Substitutions in a nanobody directed at an RsbRD N-terminal domain protein

The target was the RsbT co-antagonist protein RsbRD N-terminal domain-containing protein from Chloroflexota.

Target sequence: MCEHHAEKIAEQWYQAVSTNPRTPSYHSIPKETCLFQAAFLYKNLRSAYFSDNSFQQVRQLLDQLQYIEGLYAKGVPLPEAIYALVLMRRHIWLYSEFQVLCNTALDLQQEIESVNRTLLLFDYATYILAQKYHEMAG

Starting nanobody, numbered sequentially along the chain: QVQLVESGGGLVQAEGSLRLSCLVSGDDFDKYIKGWYRQAPGKQREFVARIYSAGVTNYADSVRGRFTISKDNSKKTLYLQMGSLQPEDTAVYYCRLEGKYDYWGQGTQVTVSS

Predicted starting complex, target first:
């Protein structure tokens, strides 16, 4: 995911979480914080995608931003934090569908596979999120 | 309990430099997300810079390239090196720790004269 696309996807994601009734805690989080963190995550997913140990790379990426600790400190409930990650995953797909519709590229199968592999990384992020929330609660 | 004390503010000429310090007392300095915010008269407090425990940094567009955030974990001190200061940078500057708890300092005044 190149830096240019990551920022555009992060902006679309932010518009969703800042208005979505299932993520009310995000309505009061400063836009700059949300956009930086989302863009950082989107931008760096590619290195995790190609890693020998993509799960550990996703963990390290989240740790670099203290992403989960920051959400927990702001009092974001686990269901909202999970839903925000689901939206991040969804907006990768929505952005890719828009690019396909605007481009008549014959290489659609490779684009779909790339998106599917990237979505797996968000499954890892969701697991790590739940694990860390459990650890911090107890 | 965590307490934050800012220092290093003052009056400086345009194009000058200033270094702010934030001394943190209490546990877990290393674990907090560390940041600087500022509030000009009549305006809302705004983000300036942030540093994560792993050393990743983020800057507001208005200060990118002019300000540098840094930390010294052994001294439990957060720094903001401000260069190429302009009158628009005049504000009260606050340090902040975000983690399990959210802590703010009392602020230090920075005034940039033309």
């Amino acid at each position: 995911m190149c830096e240019h696309h990551a920022e555009k996807i992060a902006e679309q994601w932010y518009q969703a979480v800042s208005t979505n009734p299932r993520t009310p805690s995000y309505h009061s989080i400063p836009k700059e914080t949300c956009l930086f963190q989302a863009a950082f995550l989107y931008k760096n997913l590619r290195s995790a995608y190609f890693s020998d140990n993509s799960f550990q790379q996703v963990r390290q990426l989240l740790d670099q931003l203290q992403y989960i600790e920051g959400l927990y400190a702001k009092g974001v409930p686990l269901p909202e934090a999970i839903y925000a990650l689901v939206l991040m995953r969804r907006h990768i797909w929505l952005y890719s569908e828009f690019q396909v519709l605007c481009n008549t590229a014959l290489d659609l199968q490779q684009e779909i596979e790339s998106v599917n592999r990237t979505l797996l990384l968000f499954d890892y992020a969701t697991y790590i999120l739940a694990q860390k929330y459990h650890e911090m609660a107890g | 309990q965590v307490q934050l004390v800012e220092s290093g503010g003052g009056l400086v000429q345009a194009e000058g430099s200033l270094r702010l310090s934030c001394l943190v007392s209490g546990d877990d300095f290393d674990k907090y997300i560390k940041g600087w915010y500022r509030q000009a008269p009549g305006k809302q407090r705004e983000f300036v810079a942030r540093i994560y425990s792993a050393g990743v940094t983020n800057y507001a567009d208005s200060v990118r390239g002019r300000f540098t955030i840094s930390k010294d974990n052994s001294k439990k001190t957060l720094y903001l090196q401000m260069g190429s200061l302009q009158p628009e940078d005049t504000a009260v500057y606050y340090c902040r720790l975000e983690g399990k708890y959210d802590y703010w300092g009392q602020g230090t005044q920075v005034t940039v004269s033309s």

All structures and effects described here were computed, and none was confirmed by experiment.

The first design introduced I33L into CDR1 of the binder. Binding was expected to decrease relative to the running best, at that point the starting nanobody. I33 had packed against Q66, a loop residue of the target, whereas the leucine variant could not be placed on the target reliably. Leucine has the same size as isoleucine but branches one carbon further from the backbone, so the position may be sensitive to shape. I33 was retained.

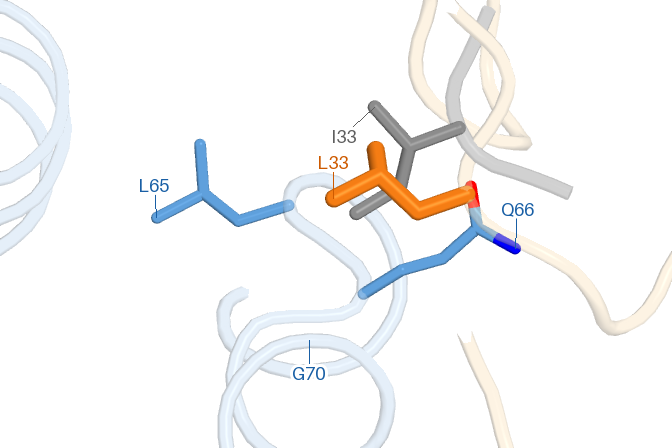
I33L near target residues L65, Q66 and G70, with the old side chain in gray, the new one in orange and the target's residues in blue. Each close-up shows one of several predicted models, with close polar atoms joined by dashes; the text follows the consensus of the predictions, so the two can differ.

The A54L variant, altered in CDR2, was predicted to bind far more strongly than the running best. Alanine had reached only Q64 of the target, while leucine lay against both D63 and Q64. Elsewhere, binder V56 also came to rest on Q64, and binder R50 formed a salt bridge with target E32. The longer side chain plausibly covered the nonpolar carbons of the two polar residues and settled the whole loop more closely. A54L was carried forward.

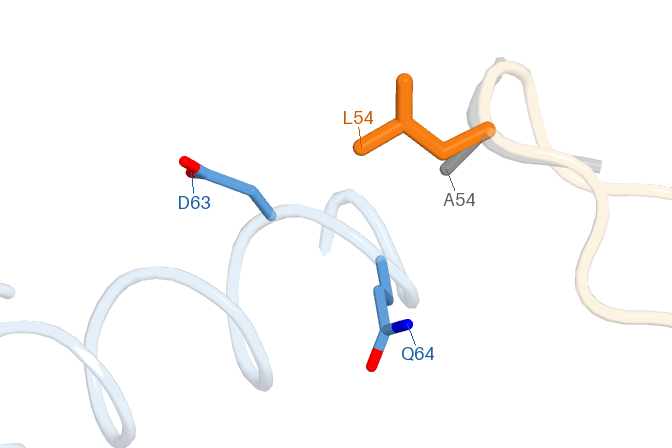
A54L beside target residues D63 and Q64.

As far as predicted binding went, Y52N in CDR2 was strongly detrimental. The tyrosine had packed against F36 and L65 of the target, and with asparagine no dependable binding arrangement emerged. A short polar amide probably could not replace the broad ring that had covered these hydrophobic side chains, and the substitution was dropped.

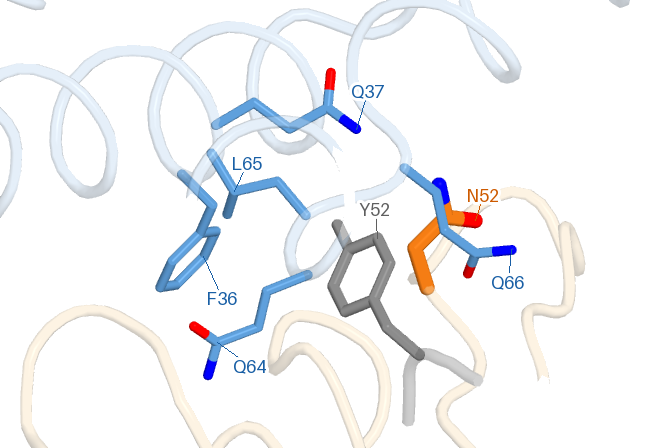
Y52N with target residues F36, Q37, Q64, L65 and Q66.

With S53G in the neighbouring position, the modelled binder appeared to underperform the running best by a wide margin. S53 had hydrogen-bonded to target Q66 through both its backbone and its side chain, while the placement of the glycine variant was uncertain. Glycine removes the hydroxyl and makes the backbone more flexible, so it may have disturbed both kinds of bond. Serine stayed.

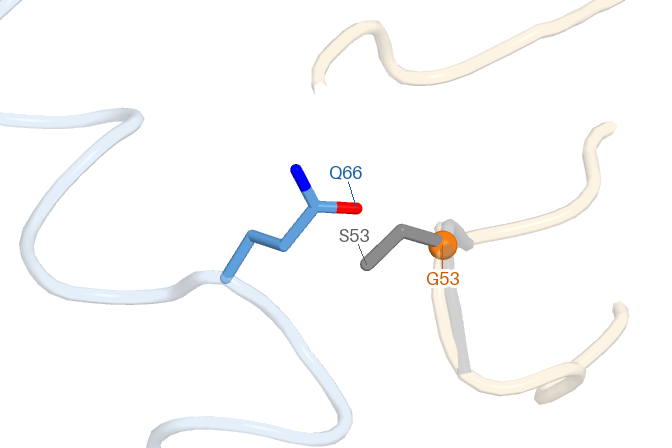
S53G beside target residue Q66.

The predicted affinity conferred by Y52R trailed far behind that of the running best. The packing of tyrosine on target F36 and L65 gave way to a complex too uncertain to interpret. Arginine has ample length, but it is flexible and charged, which likely made it a poor substitute for an aromatic ring on this hydrophobic patch. It was not kept.

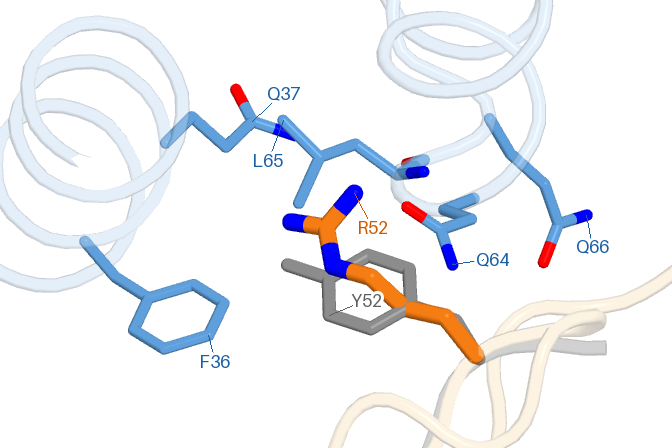
Y52R, with the variant laid onto the earlier design's pose, near target residues F36, Q37, Q64, L65 and Q66.

Once Y52V was introduced, binding was expected to fall sharply relative to the running best. Here too, no trustworthy arrangement replaced the one in which tyrosine met target F36 and L65. Valine is nonpolar but short, which suggested that hydrophobicity was insufficient without the reach and flat shape of tyrosine. Y52 again remained.

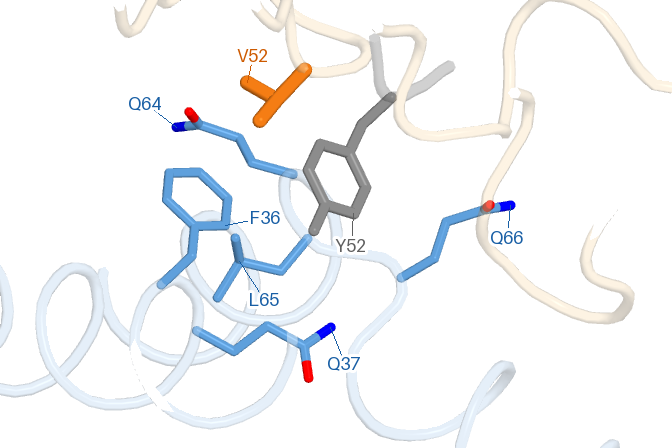
Y52V with target residues F36, Q37, Q64, L65 and Q66.

In the prediction, the CDR2 variant V56F seemed to bind much less strongly than the running best. V56 had nestled among F36, F40 and Q64 of the target, whereas the phenylalanine variant had no well-defined position on the surface. Although another ring might seem a natural partner for the target's phenylalanines, the space filled by valine was probably too tight for it. V56F was discarded.

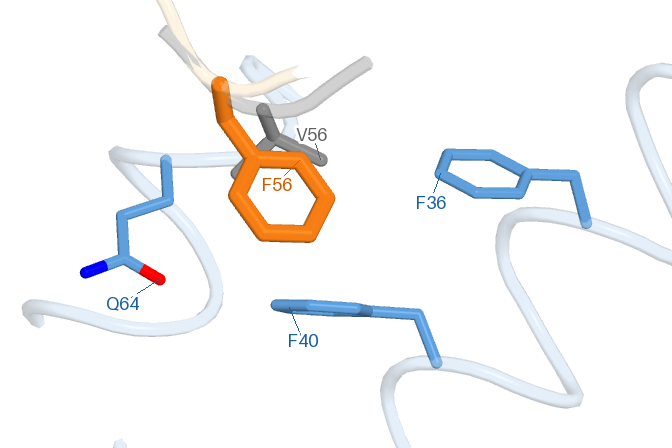
V56F among target residues F36, F40 and Q64.

For modelled binding, R50V in CDR2 was roughly neutral. Arginine had formed a salt bridge with target E32 and a hydrogen bond to T33, and valine made no persistent contact. Meanwhile, binder Y52 gained a hydrogen bond to target Q37. That bond may have offset the loss, or the arginine's interactions may have contributed little, as is common for polar pairs that compete with water. The running best kept R50.

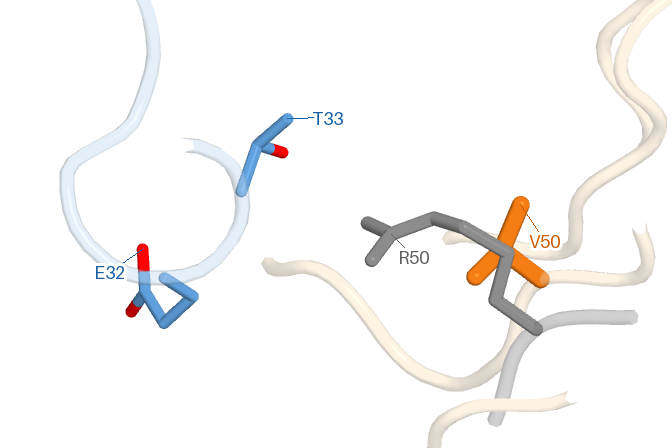
R50V near target residues E32 and T33.

With L54V in place, the binder was predicted to fall well short of the running best. Leucine had lain across D63 and Q64 of the target, but the valine variant yielded no reliable complex. Since leucine had also surpassed alanine, the position appeared to reward a side chain long enough to reach D63. Valine's branching next to the backbone may additionally have strained the loop. L54 was retained.

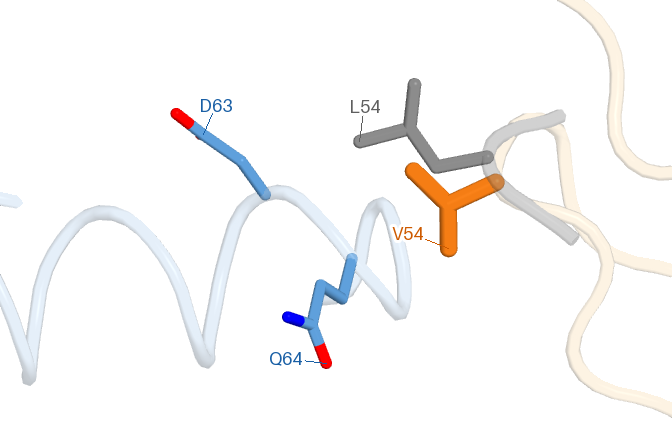
L54V beside target residues D63 and Q64.

The computed affinity conferred by N58H, in CDR2, exceeded that of the running best. Asparagine had packed on target F36 alone, and histidine packed on both F36 and E32. Binder Y52 gained a hydrogen bond to target Q37, while R50 lost its salt bridge with E32, another sign that this ion pair was dispensable. The flat yet polar imidazole plausibly suited a site between an aromatic ring and a carboxylate. N58H joined A54L in the running best.

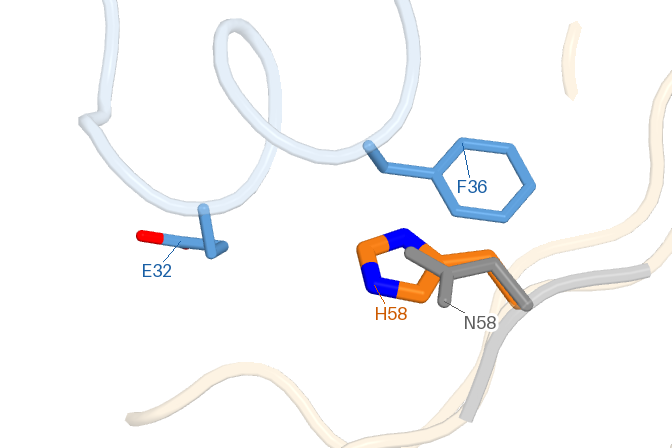
N58H beside target residues E32 and F36.

After the CDR2 substitution T57W, binding was expected to decrease greatly relative to the running best. Threonine had only grazed target F36, and the much larger tryptophan did no more, while the hydrogen bond from binder Y52 to target Q37 disappeared. These changes did not fully explain so large an effect, although the bulky ring may have shifted the loop. T57W was set aside.

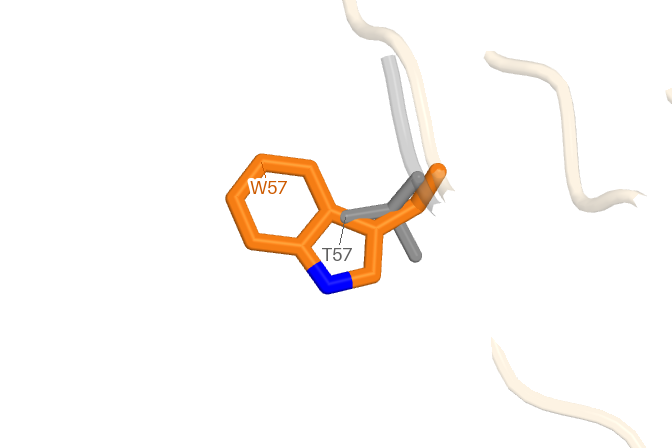
T57W, with no target residue close enough to be drawn.

The H58F variant was modelled as binding far less strongly than the running best. Histidine had rested against E32 and F36 of the target, but with phenylalanine the binder's position became doubtful. Both asparagine and histidine had supported a complex, so a somewhat larger ring with no polar atoms may have been unwelcome beside the charge of E32. H58 stayed.

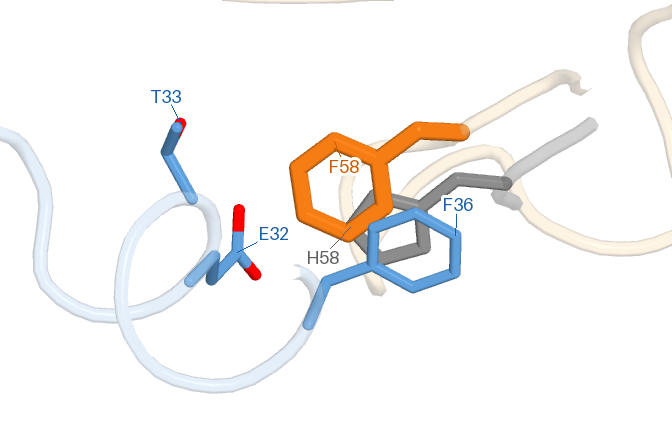
H58F near target residues E32, T33 and F36.

In terms of predicted binding, Y52W was highly detrimental. Tryptophan preserved the packing on target F36 and L65, extended it to Q66 and hydrogen-bonded to the backbone of L65, but it lacked the bond that tyrosine made to Q37. A broader set of contacts therefore did not mean a better design. The missing bond was unlikely to be the whole cause, since earlier designs had managed without it, and the larger indole may have fitted less comfortably. Tyrosine was kept.

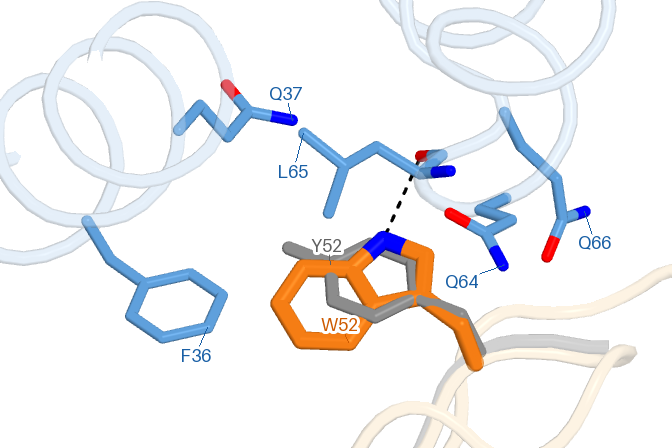
Y52W with target residues F36, Q37, Q64, L65 and Q66.

With Y32D in CDR1, the binder appeared to match the running best in predicted binding. Tyrosine had merely brushed target Q66, and aspartate had no lasting contact. The exchange of a large ring for a small acid probably mattered little because the side chain lay at the margin of the interface. The running best was unchanged.

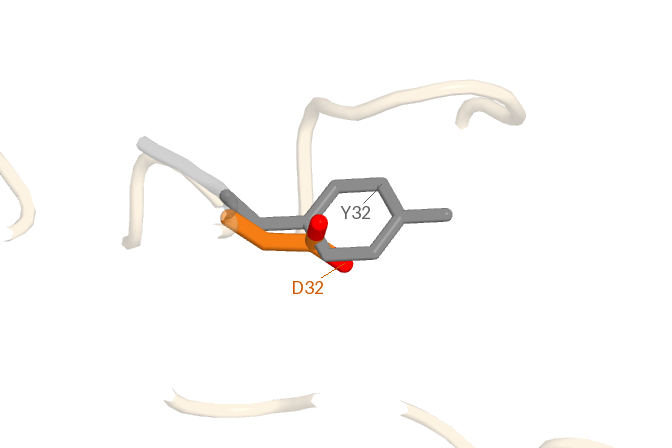
Y32D, with no target residue close enough to be drawn.

The expected affinity conferred by G99L, in CDR3, surpassed that of the running best. Glycine had made only glancing contact with target A73, whereas leucine packed against E69, a helical residue of the target. The new side chain likely covered the aliphatic stem of the glutamate, much as binder L54 lay on D63 and Q64, and it may also have stiffened CDR3. G99L was carried forward with A54L and N58H.

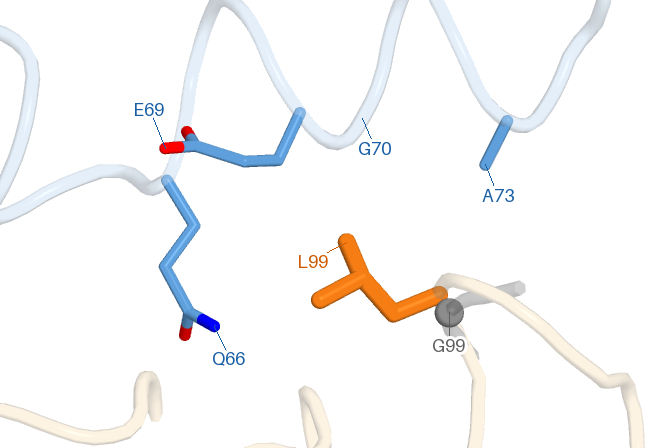
G99L near target residues Q66, E69, G70 and A73.

Once Y32M was introduced, binding was expected to stay about level with the running best. Methionine skimmed target Q66 as lightly as tyrosine had. Aromatic, acidic and aliphatic residues had thus behaved alike at binder position 32, consistent with a side chain that contributed little to the interface. Y32M was not adopted.

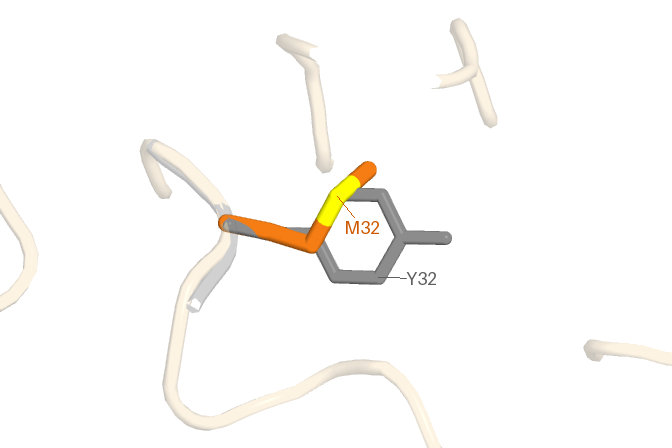
Y32M, with no target residue close enough to be drawn.

The best design overall combined A54L, N58H and G99L. It was predicted to bind far better than the starting nanobody, and its interface was modelled with confidence.

Its sequence was: QVQLVESGGGLVQAEGSLRLSCLVSGDDFDKYIKGWYRQAPGKQREFVARIYSLGVTHYADSVRGRFTISKDNSKKTLYLQMGSLQPEDTAVYYCRLELKYDYWGQGTQVTVSS

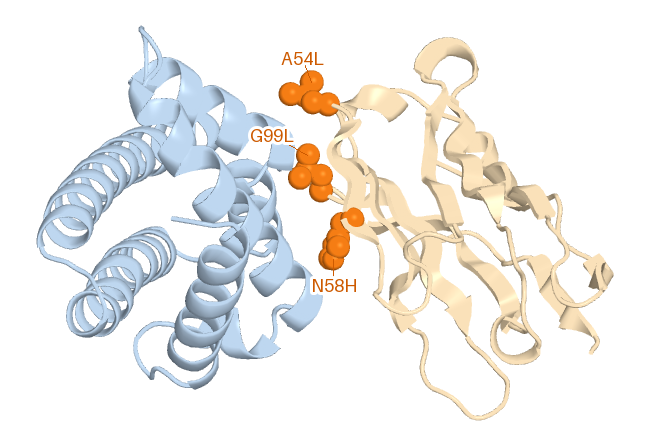
The whole final complex, with the target in pale blue, the binder in pale orange and the side chains that differ from the start as orange spheres.

Taken together, the predictions favored a binder whose CDR2 fitted closely over the target's helical residues F36, F40 and L65 while holding the loop residue Q66. Binder position 52 called for tyrosine, which packed on F36 and L65 and could bond to Q37, and position 56 for a compact hydrophobic residue such as valine. Q66 was best met by serine at 53 and isoleucine at 33, together with the backbone of binder K31. The gains came from extending the packing onto the target's polar and acidic side chains, with leucine at 54 on D63 and Q64, histidine at 58 between E32 and F36, and leucine at 99 on E69.

Binder positions 32 and 50 tolerated the replacements tried, and the salt bridge to target E32 appeared unnecessary. The predictions argued against large aromatic residues at 56 and 57, phenylalanine at 58, valine at 54, glycine at 53, leucine at 33 and every tested replacement of Y52. On this surface they favored side chains matched in shape and polarity to each site, rather than added bulk or hydrophobicity alone.